Target, holo-[acyl-carrier-protein] synthase from Negativicoccus succinicivorans: MKIYFGNDIVKISRIQKACERHPQFLERVFTAGEIAHAQGRVQMQWASLAGIYAAKEAAVKALTTGFRKGKFTDVEISWSELGQPMLQWHGVYAEQAQSLGIISASVSISHEKEMAIAGVTLLGETNANR

Starting binder, a nanobody: QVQLQESGGGLVQAGDSLRLSCAASGRTFSRYTMGWFRQAPGKEREFVAGIKGTDGRAHYADFVKGRFTISRDNVKNTVYLQMNSLKPEDTAVYYCAAFGLEPGGSGSYLVSYWGQGTQVTVSS

Modelled complex:
């Protein structure tokens, strides 16, 4: 078994300004489910989006790739019935996760004042090797 | 402002198919990310499928992957949900939603527009 880890921290206002300054940023970075989740967090919409953004960055760091030719929406955050963030891979990141033998992911997202942070831990099977 | 109207719900048997439609009014339909959500009795509303306005990419909840297909027609301002191989646990009110940004006093904020829902009932 091998453990992979990534984290990321982002200023919440950076995400808000990116969405305001670039007409399609919101749609290119976030899935419909992620946008719906953030919209439901009324006084915390931008903090929620920034946390999701940090989680996507953390996830691709844990995969040891960063964002390489894949789309931000190819790393998707969803939520369990208990509100726990969960991770889905698509596209080139699904291929990388499979090559590393990733069988489990844990995601944690927090924000305070001006900052959002996320951590991602992945568990890979060593006999998958690719 | 966007108004959404769902149609296509009904009573069907397990294994049947249904196609839901969501007609949108408004000049900005093509800019909005569209989604389908559902709410079963006693449960919270949950994401089913979403489709981007910019490139038409679709995303699906795990429980419906492979059985449902979302699509959009930007000429007709309509979003569809093709539901195949329906199961009793798919019984719910299905809502169409549109998401976007609007300017505000201290910066832009997320908005959502929701339809009134259409009932889907799948009997065994």
């Amino acid at each position: 078994m091998k453990i992979y880890f990534g984290n990321d921290i982002v200023k919440i206002s950076r995400i808000q300004k990116a969405c305001e300054r670039h007409p399609q940023f919101l749609e290119r970075v976030f899935t419909a489910g992620e946008i719906a989740h953030a919209q439901g967090r009324v006084q915390m919409q931008w903090a929620s989006l920034a946390g999701i953004y940090a989680a996507k960055e953390a996830a691709v760091k844990a995969l040891t790739t960063g964002f390489r030719k894949g789309k931000f929406t190819d790393v998707e955050i969803s939520w369990s019935e208990l509100g726990q963030p969960m991770l889905q891979w698509h596209g080139v990141y699904a291929e990388q996760a499979q090559s590393l033998g990733i069988i489990s992911a844990s995601v944690s997202i927090s924000h305070e004042k001006e900052m959002a942070i996320a951590g991602v831990t992945l568990l890979g099977e060593t006999n998958a090797n690719r | 402002q966007v108004q959404l109207q769902e149609s296509g719900g009904g009573l069907v048997q397990a294994g049947d198919s249904l196609r839901l439609s969501c007609a949108a009014s408004g000049r900005t339909f093509s800019r909005y990310t569209m989604g389908w959500f559902r709410q079963a009795p006693g449960k919270e509303r949950e994401f089913v499928a979403g489709i981007k306005g910019t490139d038409g990419r679709a995303h699906y909840a795990d429980f419906v992957k492979g059985r449902f297909t979302i699509s959009r027609d930007n000429v007709k301002n309509t979003v569809y949900l093709q539901m195949n191989s329906l199961k009793p646990e798919d019984t719910a009110v299905y809502y169409c939603a549109a998401f976007g940004l609007e300017p505000g006093g201290s910066g832009s904020y997320l908005v959502s527009y929701w339809g009134q829902g259409t009932q889907v009932t799948v009997s065994s």

The site is mostly helical. It includes the target's charged Glu27 and Arg28, nonpolar Leu26, Ala32, Ile35, Ala36 and Trp46, and a polar edge around Lys71 and Asp74. Nanobody residues are numbered sequentially, not by an antibody scheme.

All structures and outcomes here are computed, so real binding may differ. Each design is compared with the template, the best binder so far.

## Design 1: T33I

Is T33I a gain, a loss or neutral for binding?

Prediction: Neutral. The binder's Thr33, in CDR1, rests against the target's Ala32 and Ile35. Isoleucine keeps both and also reaches Leu26 and Glu27. Other contacts come and go, and the extra bulk brings no net benefit, so threonine stays.

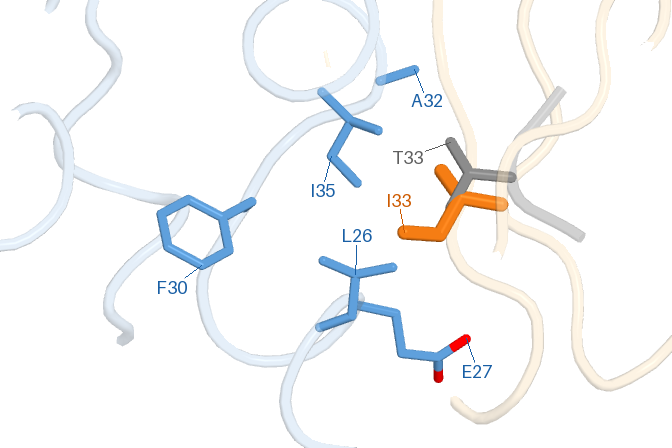
T33I beside target Leu26, Glu27, Phe30, Ala32 and Ile35, with the old side chain gray, the new one orange and target residues blue. The close-ups each come from a single predicted structure, whose polar contacts are dashed; the description keeps to bonds found in a majority of the models.

## Design 2: T54V

Does T54V weaken the interaction?

Prediction: No, it is essentially unaffected. In CDR2, Thr54 touches the target's Gln24 and Glu27, and its backbone hydrogen-bonds to Glu27. Valine, similar in shape but without a hydroxyl, keeps only the packing against Glu27. The lost contacts seem dispensable, and the template is unchanged.

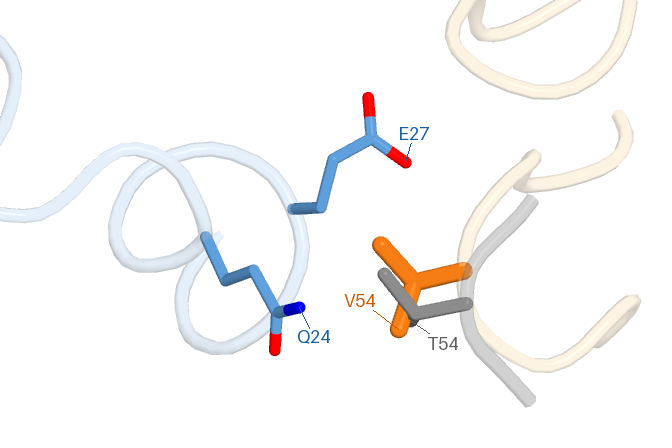
T54V with target Gln24 and Glu27.

## Design 3: F99G

What happens to binding when the binder carries F99G?

Prediction: It probably deteriorates sharply. The CDR3 ring of Phe99 covers the target's Ile35 and Ala36, and with glycine no reliable binding arrangement emerges. Removing the ring likely uncovers this nonpolar patch and may also loosen the loop. Phe99 stays.

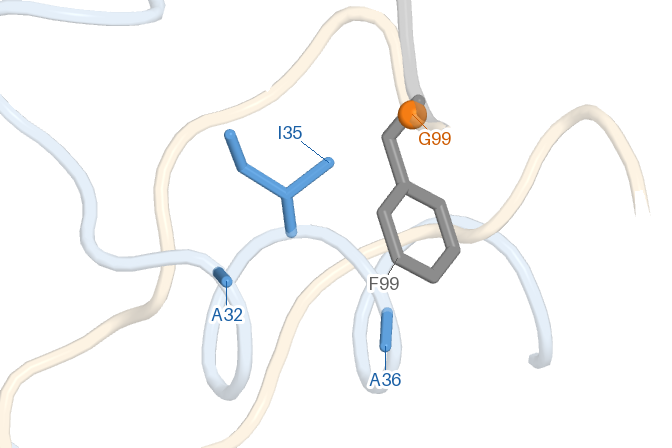
F99G, laid onto the template's pose, with target Ala32, Ile35 and Ala36.

## Design 4: R57G

Does R57G give the target a stronger partner?

Prediction: No, an equivalent one. The binder's Arg57, in CDR2, forms a salt bridge with the target's Asp74 but also lies against the like-charged Lys71. Glycine makes no lasting contact. Attraction and repulsion may have roughly cancelled, and the template keeps arginine.

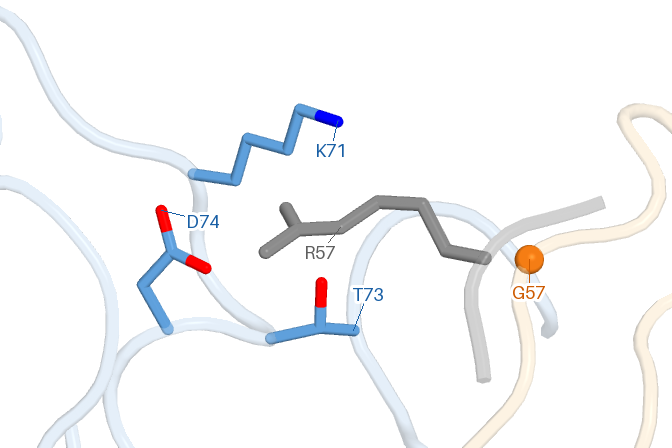
R57G with target Lys71, Thr73 and Asp74.

## Design 5: T54N and L101V

Where does the T54N, L101V variant stand against the template?

Prediction: Level with it. Asn54 keeps its contacts with the target's Glu27 but loses Gln24. In CDR3, Leu101 touches the target's Cys19, Leu26 and Trp46, and the shorter valine gives up Cys19. Meanwhile the binder's Ser108 adds hydrogen bonds to Gln16 and Glu20, perhaps compensating. Neither change is kept.

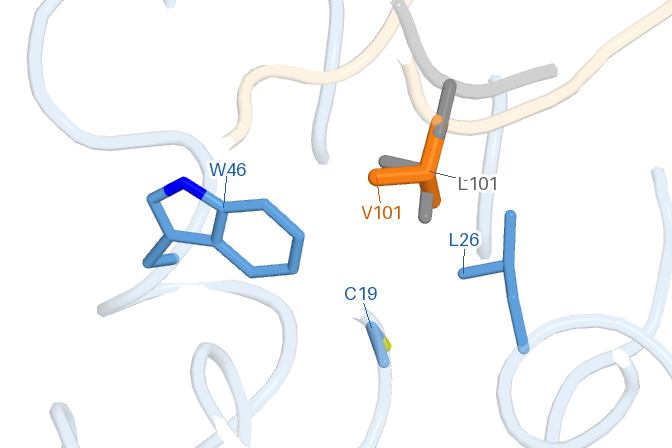
L101V with target Cys19, Leu26 and Trp46.

## Design 6: D55Y

Is D55Y a gain, a loss or neutral?

Prediction: A large loss. Asp55, in CDR2, forms a salt bridge with the target's Lys71, and the tyrosine variant finds no dependable pose. Losing the charge, adding a bulky ring or disturbing the loop could each be responsible. Aspartate stays.

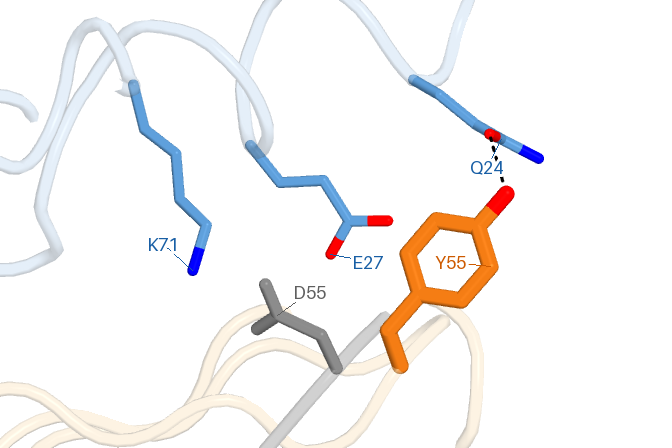
D55Y with target Gln24, Glu27 and Lys71.

## Design 7: S112A

Does S112A weaken the interaction?

Prediction: No, it tightens. In CDR3, Ser112 touches and hydrogen-bonds to the target's Gln39. Alanine keeps only the touch, while the binder's His59 picks up the target's His90. The hydrogen bond may not have repaid the cost of taking a hydroxyl out of water. S112A enters the template.

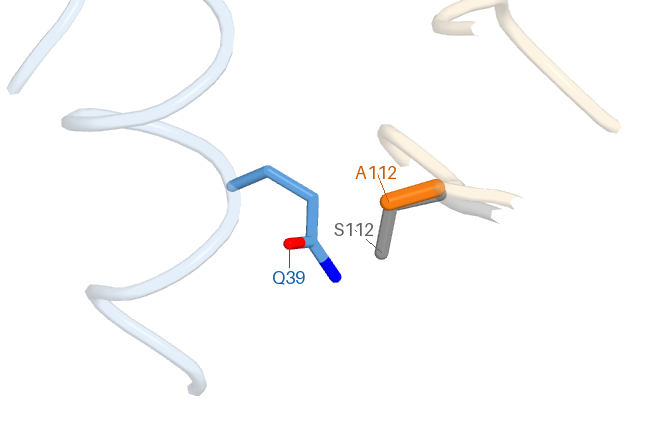
S112A with target Gln39.

## Design 8: L101R

What happens to binding with L101R?

Prediction: It probably deteriorates. Arginine touches the target's Cys19 and hydrogen-bonds to its backbone, but lacks leucine's contacts with Leu26 and Trp46. Valine kept those two, which suggests that this spot suits a nonpolar side chain better than a long, charged one. Leu101 stays.

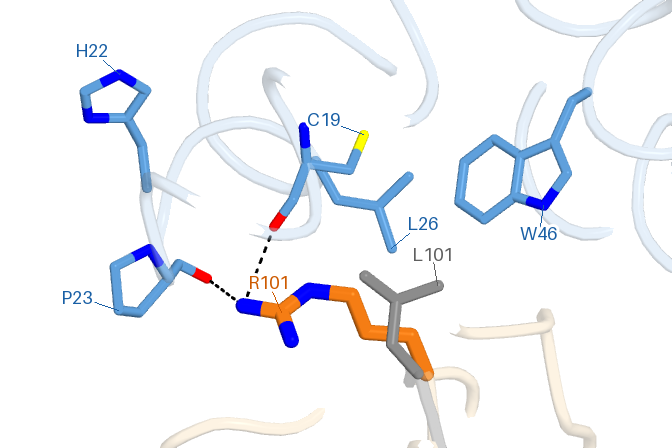
L101R with target Cys19, His22, Pro23, Leu26 and Trp46.

## Design 9: G53S and T54I

Do G53S and T54I together give the target a stronger partner?

Prediction: Yes, a stronger one. Ser53 keeps glycine's backbone hydrogen bond to the target's Glu27 and adds another through its hydroxyl. Ile54 gives up threonine's side-chain bond to Glu27 but spreads across Gln24, Glu27 and Arg28, whose carbon stems can offer nonpolar surface. Either change could be responsible, and both enter the template.

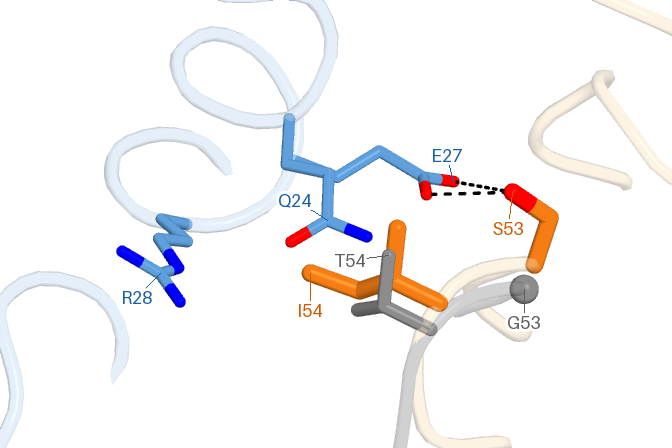
G53S and T54I with target Gln24, Glu27 and Arg28.

## Design 10: K52N

Where does K52N stand against the template?

Prediction: Ahead of it. In CDR2, Lys52 lies against the target's Glu27 and hydrogen-bonds to its backbone, without forming a salt bridge. Asparagine keeps only the packing. The binder's Ile54 also loses its backbone bond to Glu27, while His59 regains the target's His90, a contact lost in the previous design. The contacts do not readily explain the gain, though an unpaired charge may have been costly to bury. K52N is carried forward.

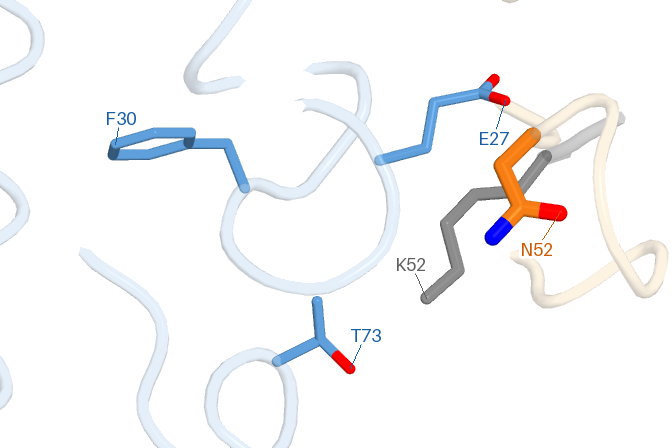
K52N with target Glu27, Phe30 and Thr73.

## Design 11: I54L

Is I54L a gain, a loss or neutral?

Prediction: Neutral. Leucine covers the same target residues as isoleucine, Gln24, Glu27 and Arg28, and restores the backbone hydrogen bond to Glu27. The exact branching seems to matter little, and Ile54 stays.

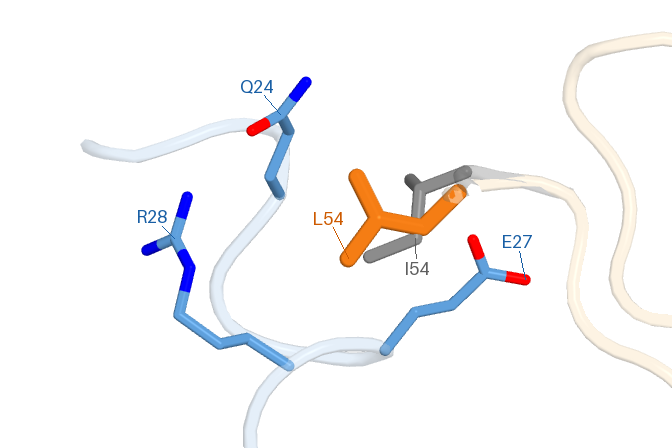
I54L with target Gln24, Glu27 and Arg28.

## Design 12: S53A and A112Y

Does combining S53A with A112Y weaken the interaction?

Prediction: Yes, greatly. Ala53 still touches the target's Glu27 but loses both hydrogen bonds to it. Tyr112 touches Gln39, as alanine did, yet the binder shifts. Its Thr33 loses a hydrogen bond to Glu27, and its framework residues Phe37 and Phe47 leave Ala36 and Ala32. The missing bonds, the larger ring or both could be responsible. Neither change is kept.

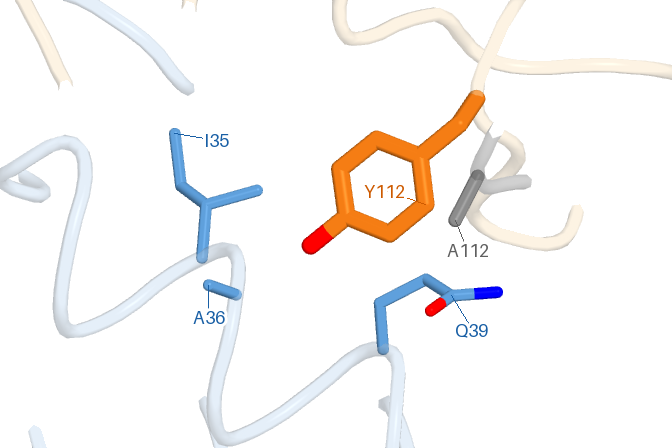
A112Y with target Ile35, Ala36 and Gln39.

## Design 13: S106Y

What happens to binding with S106Y?

Prediction: It probably stays level. Ser106, in CDR3, has no persistent contact with the target, and tyrosine only grazes the target's Gln16. The ring apparently has too little to rest on, and serine stays.

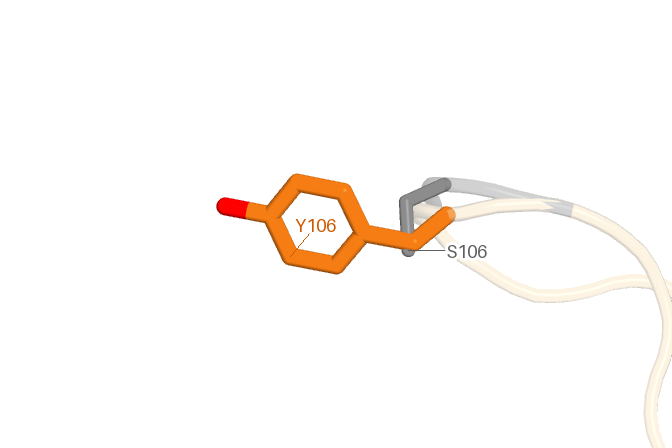
S106Y, with no target residue close enough to be drawn.

## Design 14: N52L

Does N52L give the target a stronger partner?

Prediction: No, an equivalent one. Leucine extends asparagine's contact with the target's Glu27 to Thr31 and Ala32. However, the binder's Phe47 loses Ala32, and its Leu110 loses Leu26 and Leu49, so the gains may be offset. Both uncharged, medium-sized residues appear to fit, and Asn52 stays.

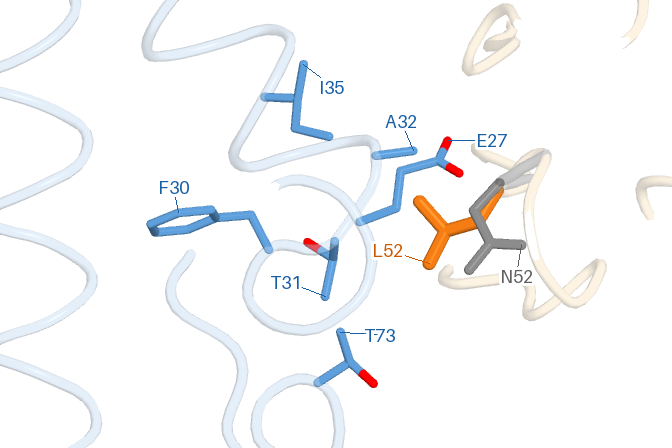
N52L with target Glu27, Phe30, Thr31, Ala32, Ile35 and Thr73.

## Design 15: I51Y and I54S

Where does the I51Y, I54S variant stand against the template?

Prediction: Behind it. At CDR2 position 51, both isoleucine and tyrosine only brush the target's Ala32. Ser54 keeps Glu27 and gains a backbone hydrogen bond to it, but loses Gln24 and Arg28. That reduced coverage is a plausible cause, although Tyr51 could also disturb the loop. Both isoleucines stay.

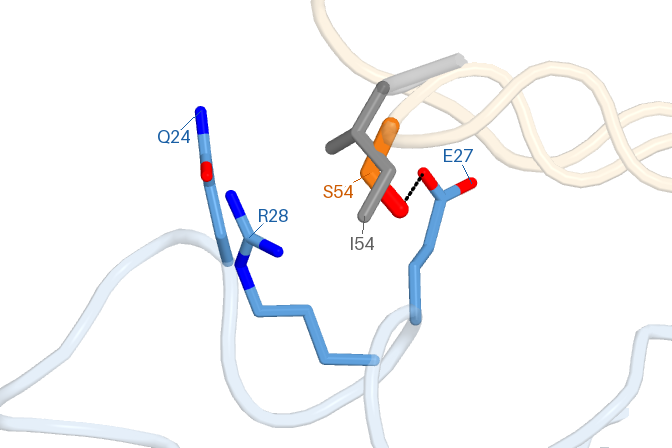
I54S with target Gln24, Glu27 and Arg28.

## Design 16: F99S

Is F99S a gain, a loss or neutral?

Prediction: A large loss. In this template, Phe99 covers the target's Ile35, Ala36 and Gln39. With serine the binder moves, and position 99 meets the target's Phe67 instead. The binder's Leu110 also loses its backbone hydrogen bond to Gln45. Together with F99G, this suggests that the large nonpolar ring anchors the pose. Phe99 stays.

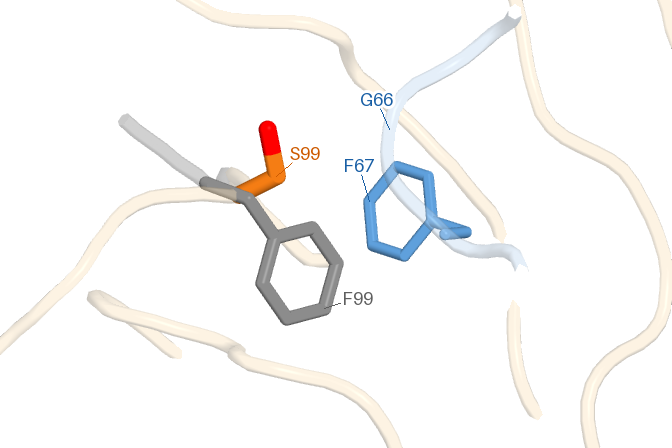
F99S, with the template binder laid onto the variant's pose, beside target Gly66 and Phe67.

## Design 17: T33S

Does T33S weaken the interaction?

Prediction: Yes, it does. Here Thr33 touches the target's Ala32 and hydrogen-bonds to Glu27. Serine keeps Ala32 but loses that bond, and the binder's Phe47 slips off Ala32. Since isoleucine was tolerated in an earlier template, a branched side chain may matter more than the hydroxyl alone. Thr33 stays.

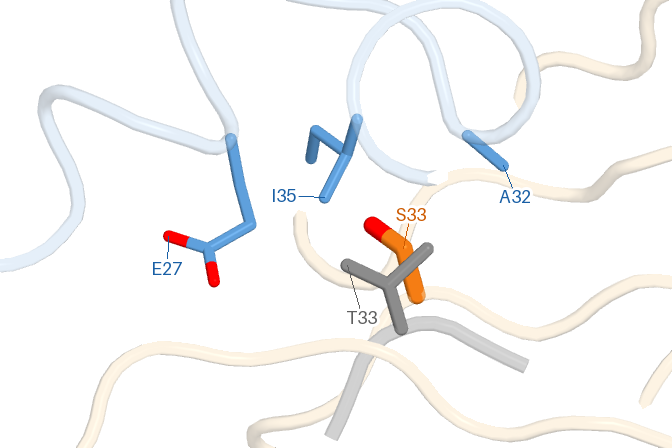
T33S with target Glu27, Ala32 and Ile35.

## What the target wants

The best binder is design 10, which carries K52N, G53S, T54I and S112A. Its interface is modelled with confidence, and it is predicted to bind far better than the starting nanobody.

Final sequence: QVQLQESGGGLVQAGDSLRLSCAASGRTFSRYTMGWFRQAPGKEREFVAGINSIDGRAHYADFVKGRFTISRDNVKNTVYLQMNSLKPEDTAVYYCAAFGLEPGGSGSYLVAYWGQGTQVTVSS

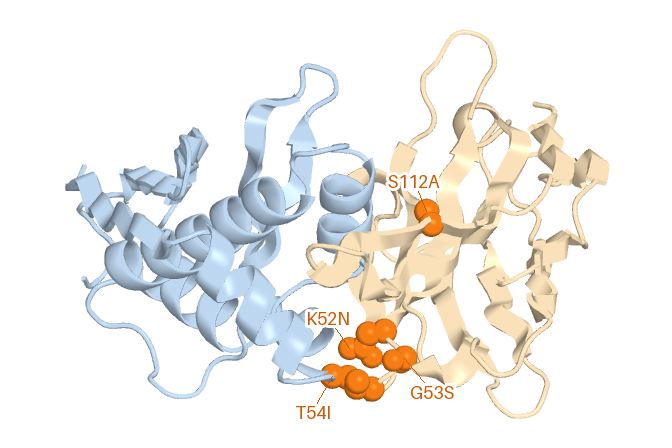
The final complex, with the target pale blue, the binder pale orange and side chains that differ from the start as orange spheres.

The predictions favor nonpolar coverage of the target's helices. In the binder, that means a large ring at 99 over Ile35 and Ala36, and an aliphatic residue at 101 against Trp46. Phe37, Phe47, His59, Ser108 and Leu110 also carry the modelled interface, though none was varied.

Around the target's Glu27, they favor uncharged binder residues: threonine at 33, asparagine or leucine at 52, and serine at 53 together with isoleucine or leucine at 54. Against Gln39, alanine at 112 is preferred to serine. Asp55 is worth keeping, although its salt bridge is not among the final contacts, while positions 57 and 106 tolerate the changes tried.

The predictions argue against shrinking 99 or 33, placing arginine at 101 or tyrosine at 55, and combining S53A with A112Y or I51Y with I54S. Extra contacts alone are a poor guide, since two of the three predicted gains come with no new contact at the changed residue and the loss of its hydrogen bond.